Designing a minibinder against the exodeoxyribonuclease 7 small subunit

The target is the small subunit of bacterial exodeoxyribonuclease 7. Its site is a long, helical surface of hydrophobic side chains bordered by glutamates and lysines.

Target sequence: MPEKTFEQAISELEKIVEELEKGELSLEDSIKRFEKGMKLSKLCNDKLNQVEQKMKKLVKTDDGFQLEIM

The binder has 81 residues and meets the site with two helices joined by a loop.

Starting sequence: MSADDSEKKARKFLRIFRKFIKSTKDFWKENLEPLEEDEDFDPDDPEGIEILKTLLEALEVIKELFFETVEAFKELLKELQ

Here is the predicted structure of the unmutated complex.
């Protein structure tokens, strides 16, 4: 099964938050939405961490960290 | 605090979070999506490096807000149970 992209995860999260904000869900459905929202928020954070690490490598390369030591 | 006050706080949080989600999605599409797709960044462009450093600062703030949002979701869920 393919992994969700950041855009897929954050768009689903946006929809969940809109549904919760309307306040028309049953208690059971609201709990399920909160739980999914927490999982999607963690997934979004994980994706942001991945990009952050890539950006840190690019900044280190500009500072000469990869002077040909290899 | 009354039940009405708790519902108002939860709805206000959700409205603020929805706006944060929208802003984060826009920020990602304009600034971070090219990096995830492995589009080339020109390391010889000093203006590009400064942009990257600015994006790293913004990214750190965004990550902290997501962490706080997860904690807020946990607290709201506890109030429902």
């Amino acid at each position: 099964m393919p992994e969700k992209t950041f855009e897929q995860a954050i768009s689903e999260l946006e929809k969940i938050v809109e549904e919760l904000e309307k306040g028309e869900l049953s208690l059971e459905d609201s709990i399920k939405r909160f739980e999914k929202g927490m999982k999607l928020s963690k997934l979004c954070n994980d994706k942001l961490n991945q990009v952050e690490q890539k950006m840190k490598k690019l900044v280190k390369t500009d500072d000469g960290f990869q002077l040909e030591i290899m | 605090m009354s039940a009405d006050d708790s519902e108002k706080k939860a709805r206000k949080f959700l409205r603020i979070f929805r706006k944060f989600i929208k802003s984060t999605k826009d920020f990602w599409k304009e600034n971070l999506e090219p990096l995830e797709e492995d589009e080339d960044f020109d390391p010889d462009d000093p203006e590009g490096i400064e942009i990257l450093k600015t994006l790293l600062e913004a990214l750190e703030v965004i990550k902290e807000l997501f962490f706080e949002t997860v904690e807020a979701f946990k607290e709201l869920l506890k109030e429902l149970q």

All structures and changes in binding described here come from computation, not experiment. Each variant is compared with the parent sequence, meaning the best design so far, and mutations are always in the binder.

What happens with I49H/L80N, where Ile49 touches target Asp62 and Leu80 lies against target Leu27 and Phe34? The variant ranks about level with the parent sequence and is not kept. His49 meets target Val59, while Asn80 only grazes target Leu27 and Ile31. New contacts from binder Phe13 and Phe17 may offset the lost packing.

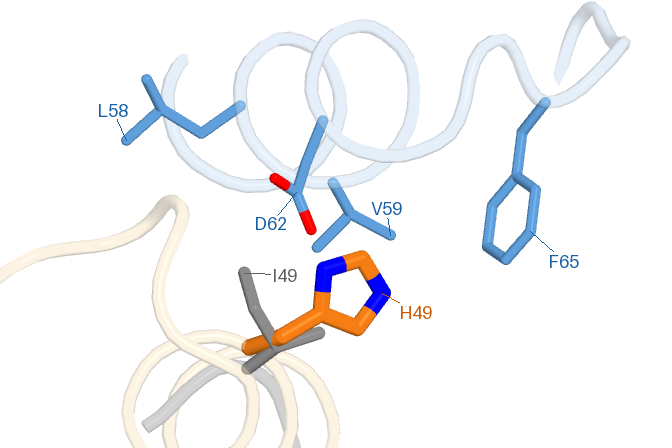
I49H near target Val59 and Asp62, with the old side chain gray, the new one orange and target residues blue. Only one of the repeated predictions is pictured each time, with dashes for its possible hydrogen bonds; a bond that most other predictions lack is treated as absent in the text.

How does L14F/P43R fare, given that Leu14 rests on target Val17, Leu20 and Glu21, and loop residue Pro43 brushes target Asp62? Predicted binding hardly moves, so the parent sequence stays. Phe14 keeps those partners and adds target Phe34, while Arg43 makes only glancing contact. Binder Phe73 loses Phe34, so one aromatic contact may simply replace another.

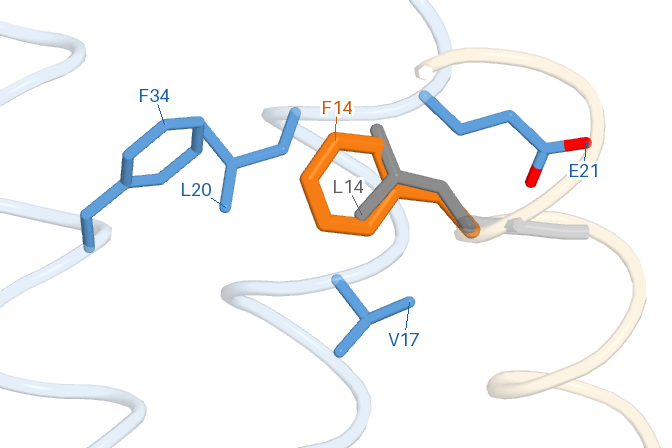
L14F among target Val17, Leu20, Glu21 and Phe34.

What comes of F17Y/D38E, when Phe17 contacts target Leu13 and Val17, and Asp38 in the loop forms a salt bridge with target Lys54? The pair is predicted to weaken binding and is dropped. Tyr17 hydrogen-bonds to target Ser41 and the Gly37 backbone, but the binder shifts and Glu38 lacks the bridge. The new bonds may not repay the cost of burying a hydroxyl, though either mutation could be responsible.

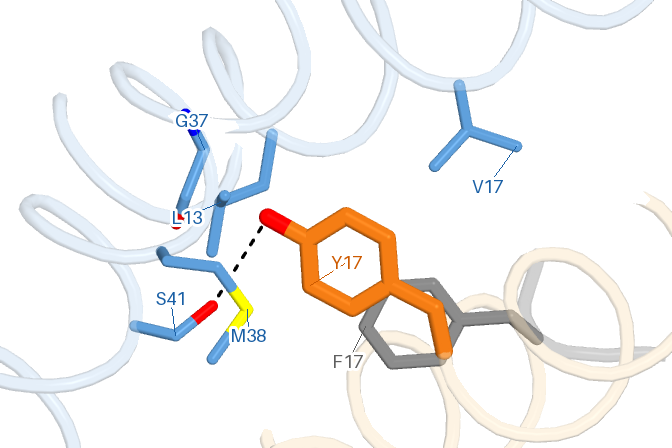
F17Y with target Leu13, Val17, Gly37 and Ser41.

And D38S/K74E, which alters that same bridging aspartate and a second-helix lysine lying on target Met38? Expected affinity is about the same, and neither mutation is retained. Ser38 has no lasting contact, while Glu74 still meets Met38. The bridge to target Lys54 thus seems dispensable, which points toward Tyr17 as the earlier problem.

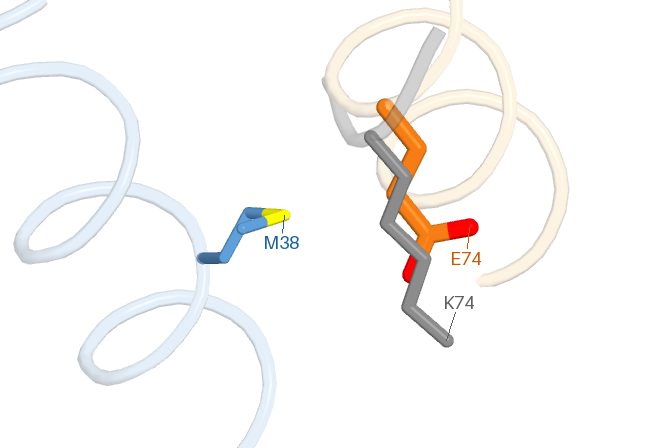
K74E beside target Met38.

What does L32V do to a first-helix position that touches target Val51 and Met55? It leaves the ranking essentially unchanged and is set aside. The shorter valine reaches only Val51, but binder Leu59 picks up Met55, perhaps compensating.

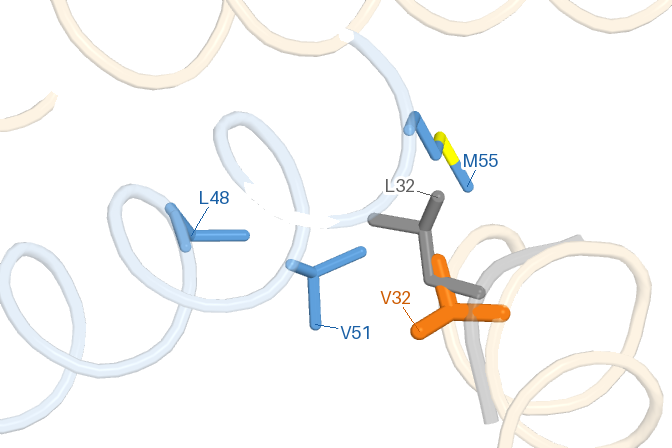
L32V near target Leu48, Val51 and Met55.

Does E33H matter, with Glu33 sitting close to the like charge of target Glu7? No appreciable change in binding is predicted, and the parent sequence stands. His33 finds no stable partner, so any repulsion relieved was probably minor.

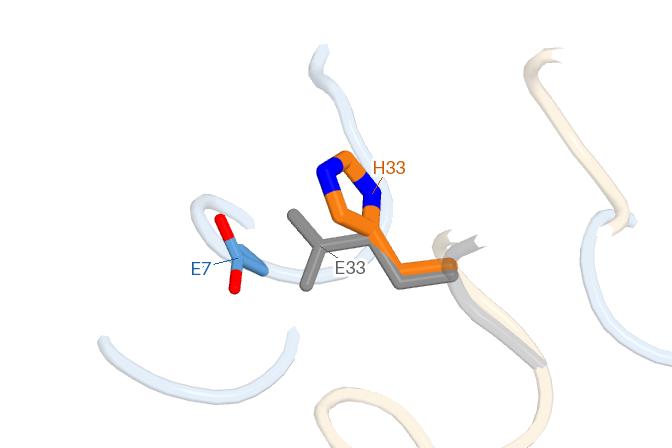
E33H and target Glu7.

What about L59N/L80V, where Leu59 lies against target Leu48 and Glu52, and Leu80 against target Leu27 and Phe34? This variant ranks alongside the parent sequence and goes no further. Asn59 hydrogen-bonds to the backbone of target Leu48, and Val80 touches target Leu27 and Ile31. The binder repositions, and fresh packing by its Phe13 and Phe17 may balance the losses.

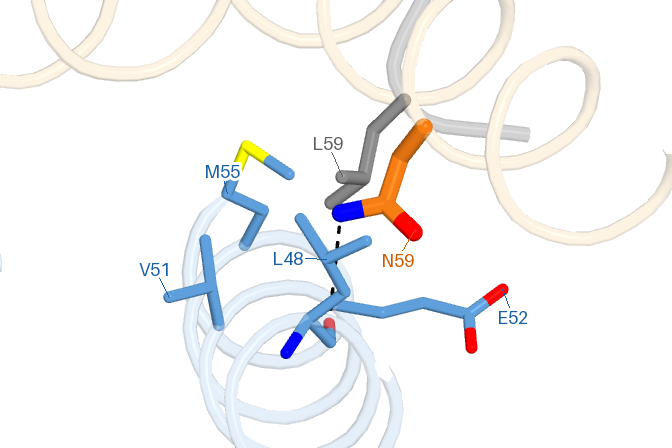
L59N with target Leu48, Val51, Glu52 and Met55.

How does the interface take L56H/K63T? Leu56 contacts target Glu52, Met55 and Lys56, while Lys63 touches target Leu48, hydrogen-bonds to Asn49 and pairs with Glu52. The change is expected to reduce affinity and is discarded. In a shifted pose, His56 hydrogen-bonds to Glu52 and Thr63 scarcely reaches the target. Lost leucine packing is a plausible cause, although the two mutations are not separated.

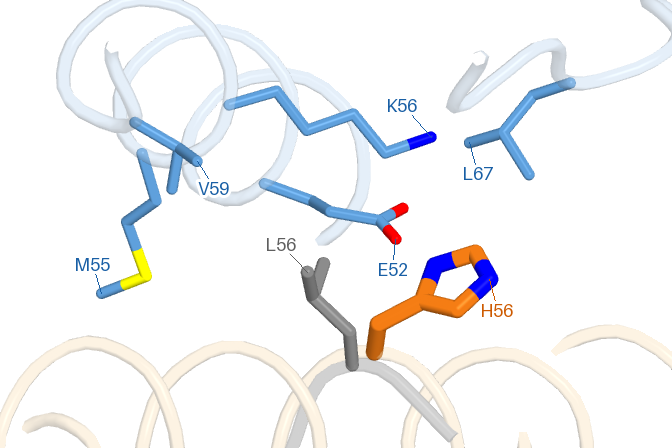
L56H near target Glu52, Met55 and Lys56.

What follows from T24M/F66A, with Thr24 on the first helix touching target Ile10, and Phe66 on the second covering target Ser41, Cys44 and Leu48? The variant is predicted to strengthen binding and becomes the parent sequence. Met24 spans target Ile10, Cys44 and Leu48, while Ala66 just brushes target Asn45. The binder resettles, bringing its Phe13 onto target Phe34 and Met38, and its Leu14 onto Phe34. The flexible methionine seems to fill space the ring vacates, so the mutations may work together.

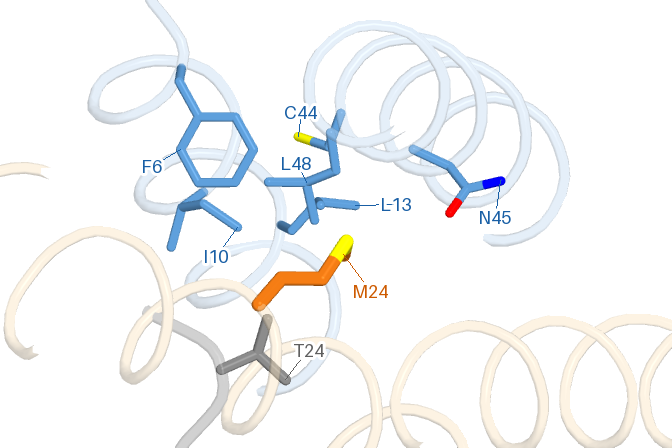
T24M among target Ile10, Cys44 and Leu48.

Where does M24V/F27Y lead, changing that methionine along with Phe27, which rests on target Leu48? It ranks worse, and Met24 and Phe27 stay. Val24 touches target Phe6, Ile10 and Leu48 but not Cys44. Tyr27 keeps its contact, yet binder Trp28 and Ile62 lose Leu48. Valine may be too short to span this patch, though the tyrosine could contribute.

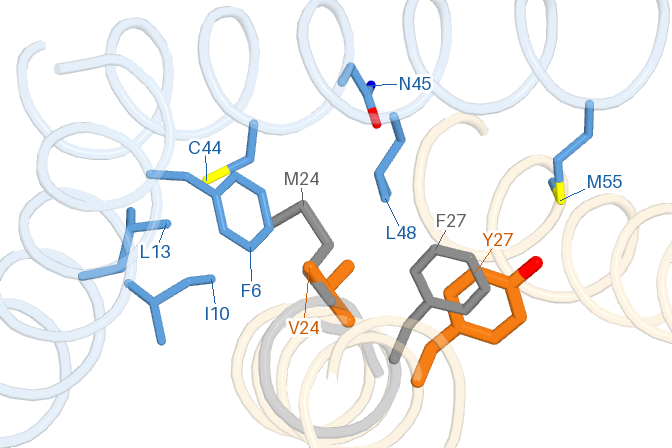
M24V/F27Y with target Phe6, Ile10, Cys44 and Leu48.

What is the effect of F13L/W28D, when Phe13 sits on target Phe34 and Met38, and Trp28 on target Phe6 and Leu48? It is expected to reduce affinity sharply and is rejected. No reliable bound arrangement emerges, so new contacts cannot be described. A small, charged aspartate probably suits the tryptophan's hydrophobic patch poorly, and losing the Phe13 ring may add to the cost.

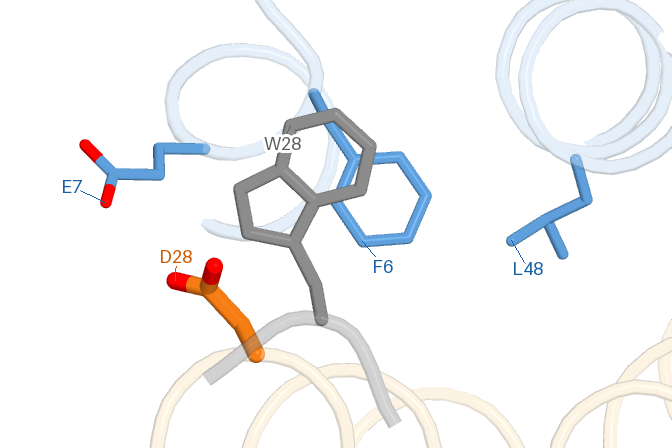
W28D with target Phe6, Glu7 and Leu48.

How about L14R/L32F, where Leu14 now contacts target Leu20, Glu21 and Phe34, and Leu32 meets target Val51? The variant ranks far worse and is not adopted. Here too the binder cannot be placed with confidence. Position 14 accepted phenylalanine and position 32 valine, so the trouble may be buried charge at the former, excess bulk at the latter, or both.

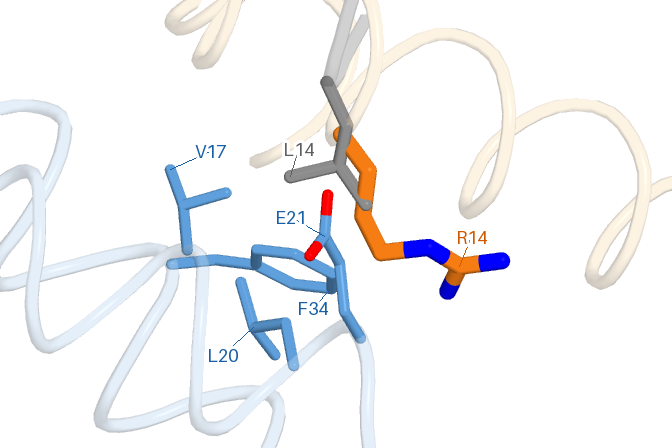
L14R with target Val17, Leu20, Glu21 and Phe34.

What does F17I/F73L bring, with Phe17 against target Leu13, Val17 and Gly37, and Phe73 against target Phe34, Glu35 and Met38? Binding is predicted to weaken, so both rings remain. Ile17 holds only target Val17, Leu73 touches target Phe34, Gly37 and Met38, and binder Phe13 loses its packing. Aliphatic side chains may fill this region less completely than the aromatic cluster does.

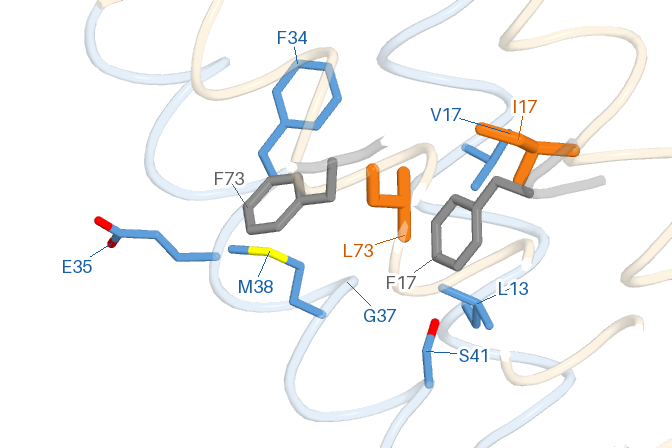
F17I/F73L near target Leu13, Val17, Phe34 and Met38.

And P43I alone, at a loop proline that lightly touches target Leu58? It is predicted to weaken binding greatly, and the proline stays. Ile43 settles against Leu58, while binder Trp28 loses target Leu48. These contacts do not explain so large an effect, especially as arginine was tolerated here earlier.

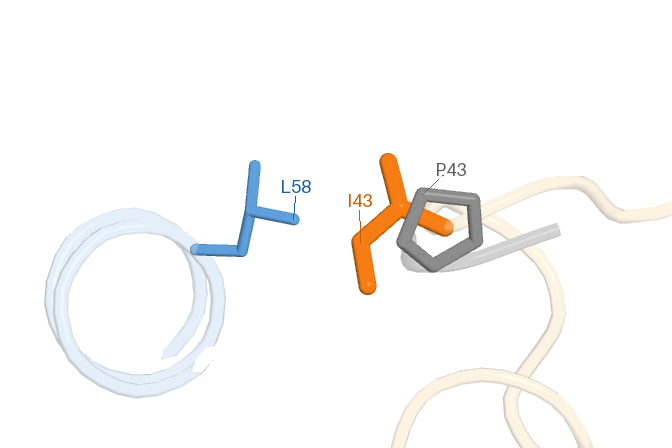
P43I beside target Leu58.

What results from E36M/K63A, where Glu36 has no consistent partner, and Lys63 bridges to target Glu52 but also lies near target Lys56? The pair is expected to enhance affinity and is carried forward. Neither new side chain holds a contact, but binder Phe17 gains target Ser41, and binder Trp28 touches and hydrogen-bonds to target Glu7. Relief of repulsion between the lysines may help, as may the helix-forming tendency of both new residues, but neither mutation is tested alone.

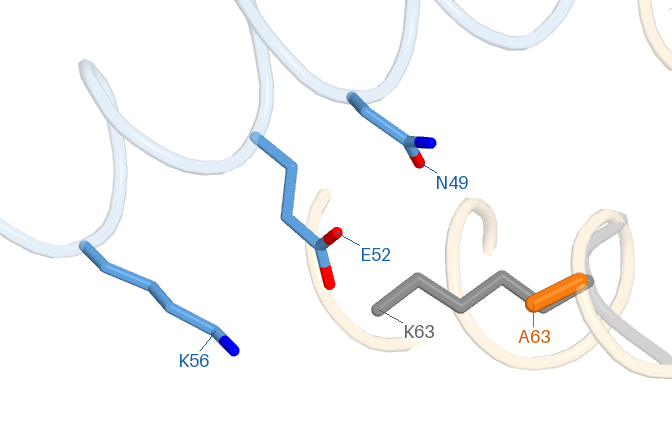
K63A near target Asn49, Glu52 and Lys56.

What does L77K do near the end of the second helix, where Leu77 began on target Ile31 but now makes no persistent contact? It ranks better and becomes the parent sequence. Lys77 has no regular partner either, so contacts do not explain the gain. Lysine may suit an exposed position better, or feel a loose attraction to target Glu35.

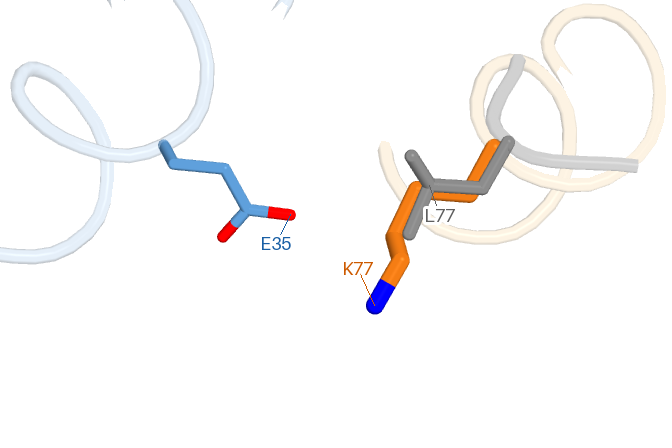
L77K and target Glu35.

The best design overall carries T24M/E36M/K63A/F66A/L77K. It ranks far better than the start, and its interface is predicted with confidence.

Final sequence: MSADDSEKKARKFLRIFRKFIKSMKDFWKENLEPLMEDEDFDPDDPEGIEILKTLLEALEVIAELAFETVEAFKELKKELQ

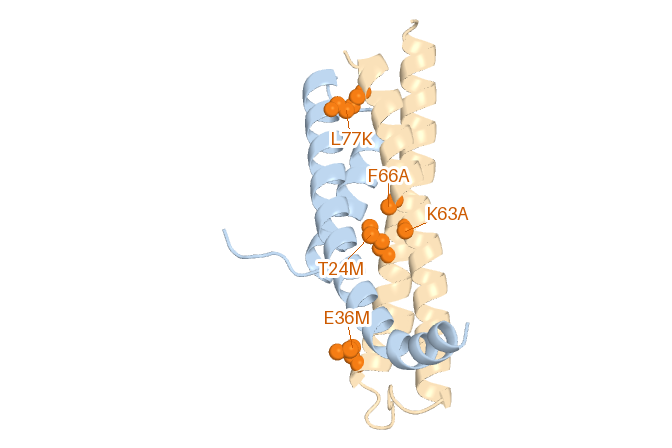
The final complex, with the target pale blue, the binder pale orange and the mutated side chains as orange spheres.

What, then, does this target want from a binder? The predictions favor a long hydrophobic face. At one end, binder Phe13, Phe17 and Phe73 supply rings that, with Leu14, cover target Leu13, Val17, Phe34 and Met38. In the middle, a long Met24, paired with a small Ala66, joins binder Phe27 and Trp28 around target Leu48. Farther along, binder Leu52, Leu55 and Leu56 offer aliphatic packing to target Met55. At the rim, binder Arg18 and Lys25 form salt bridges with target Glu21 and Glu14, while Met36 and Ala63 together, and Lys77, are favored without steady contact.

The predictions argue against charge at binder positions 14 and 28, smaller side chains at 13, 17, 24 and 73, polar groups at 17 and 56, and extra bulk at 32, though all these warnings come from paired mutations. Isoleucine at 43 is disfavored on its own.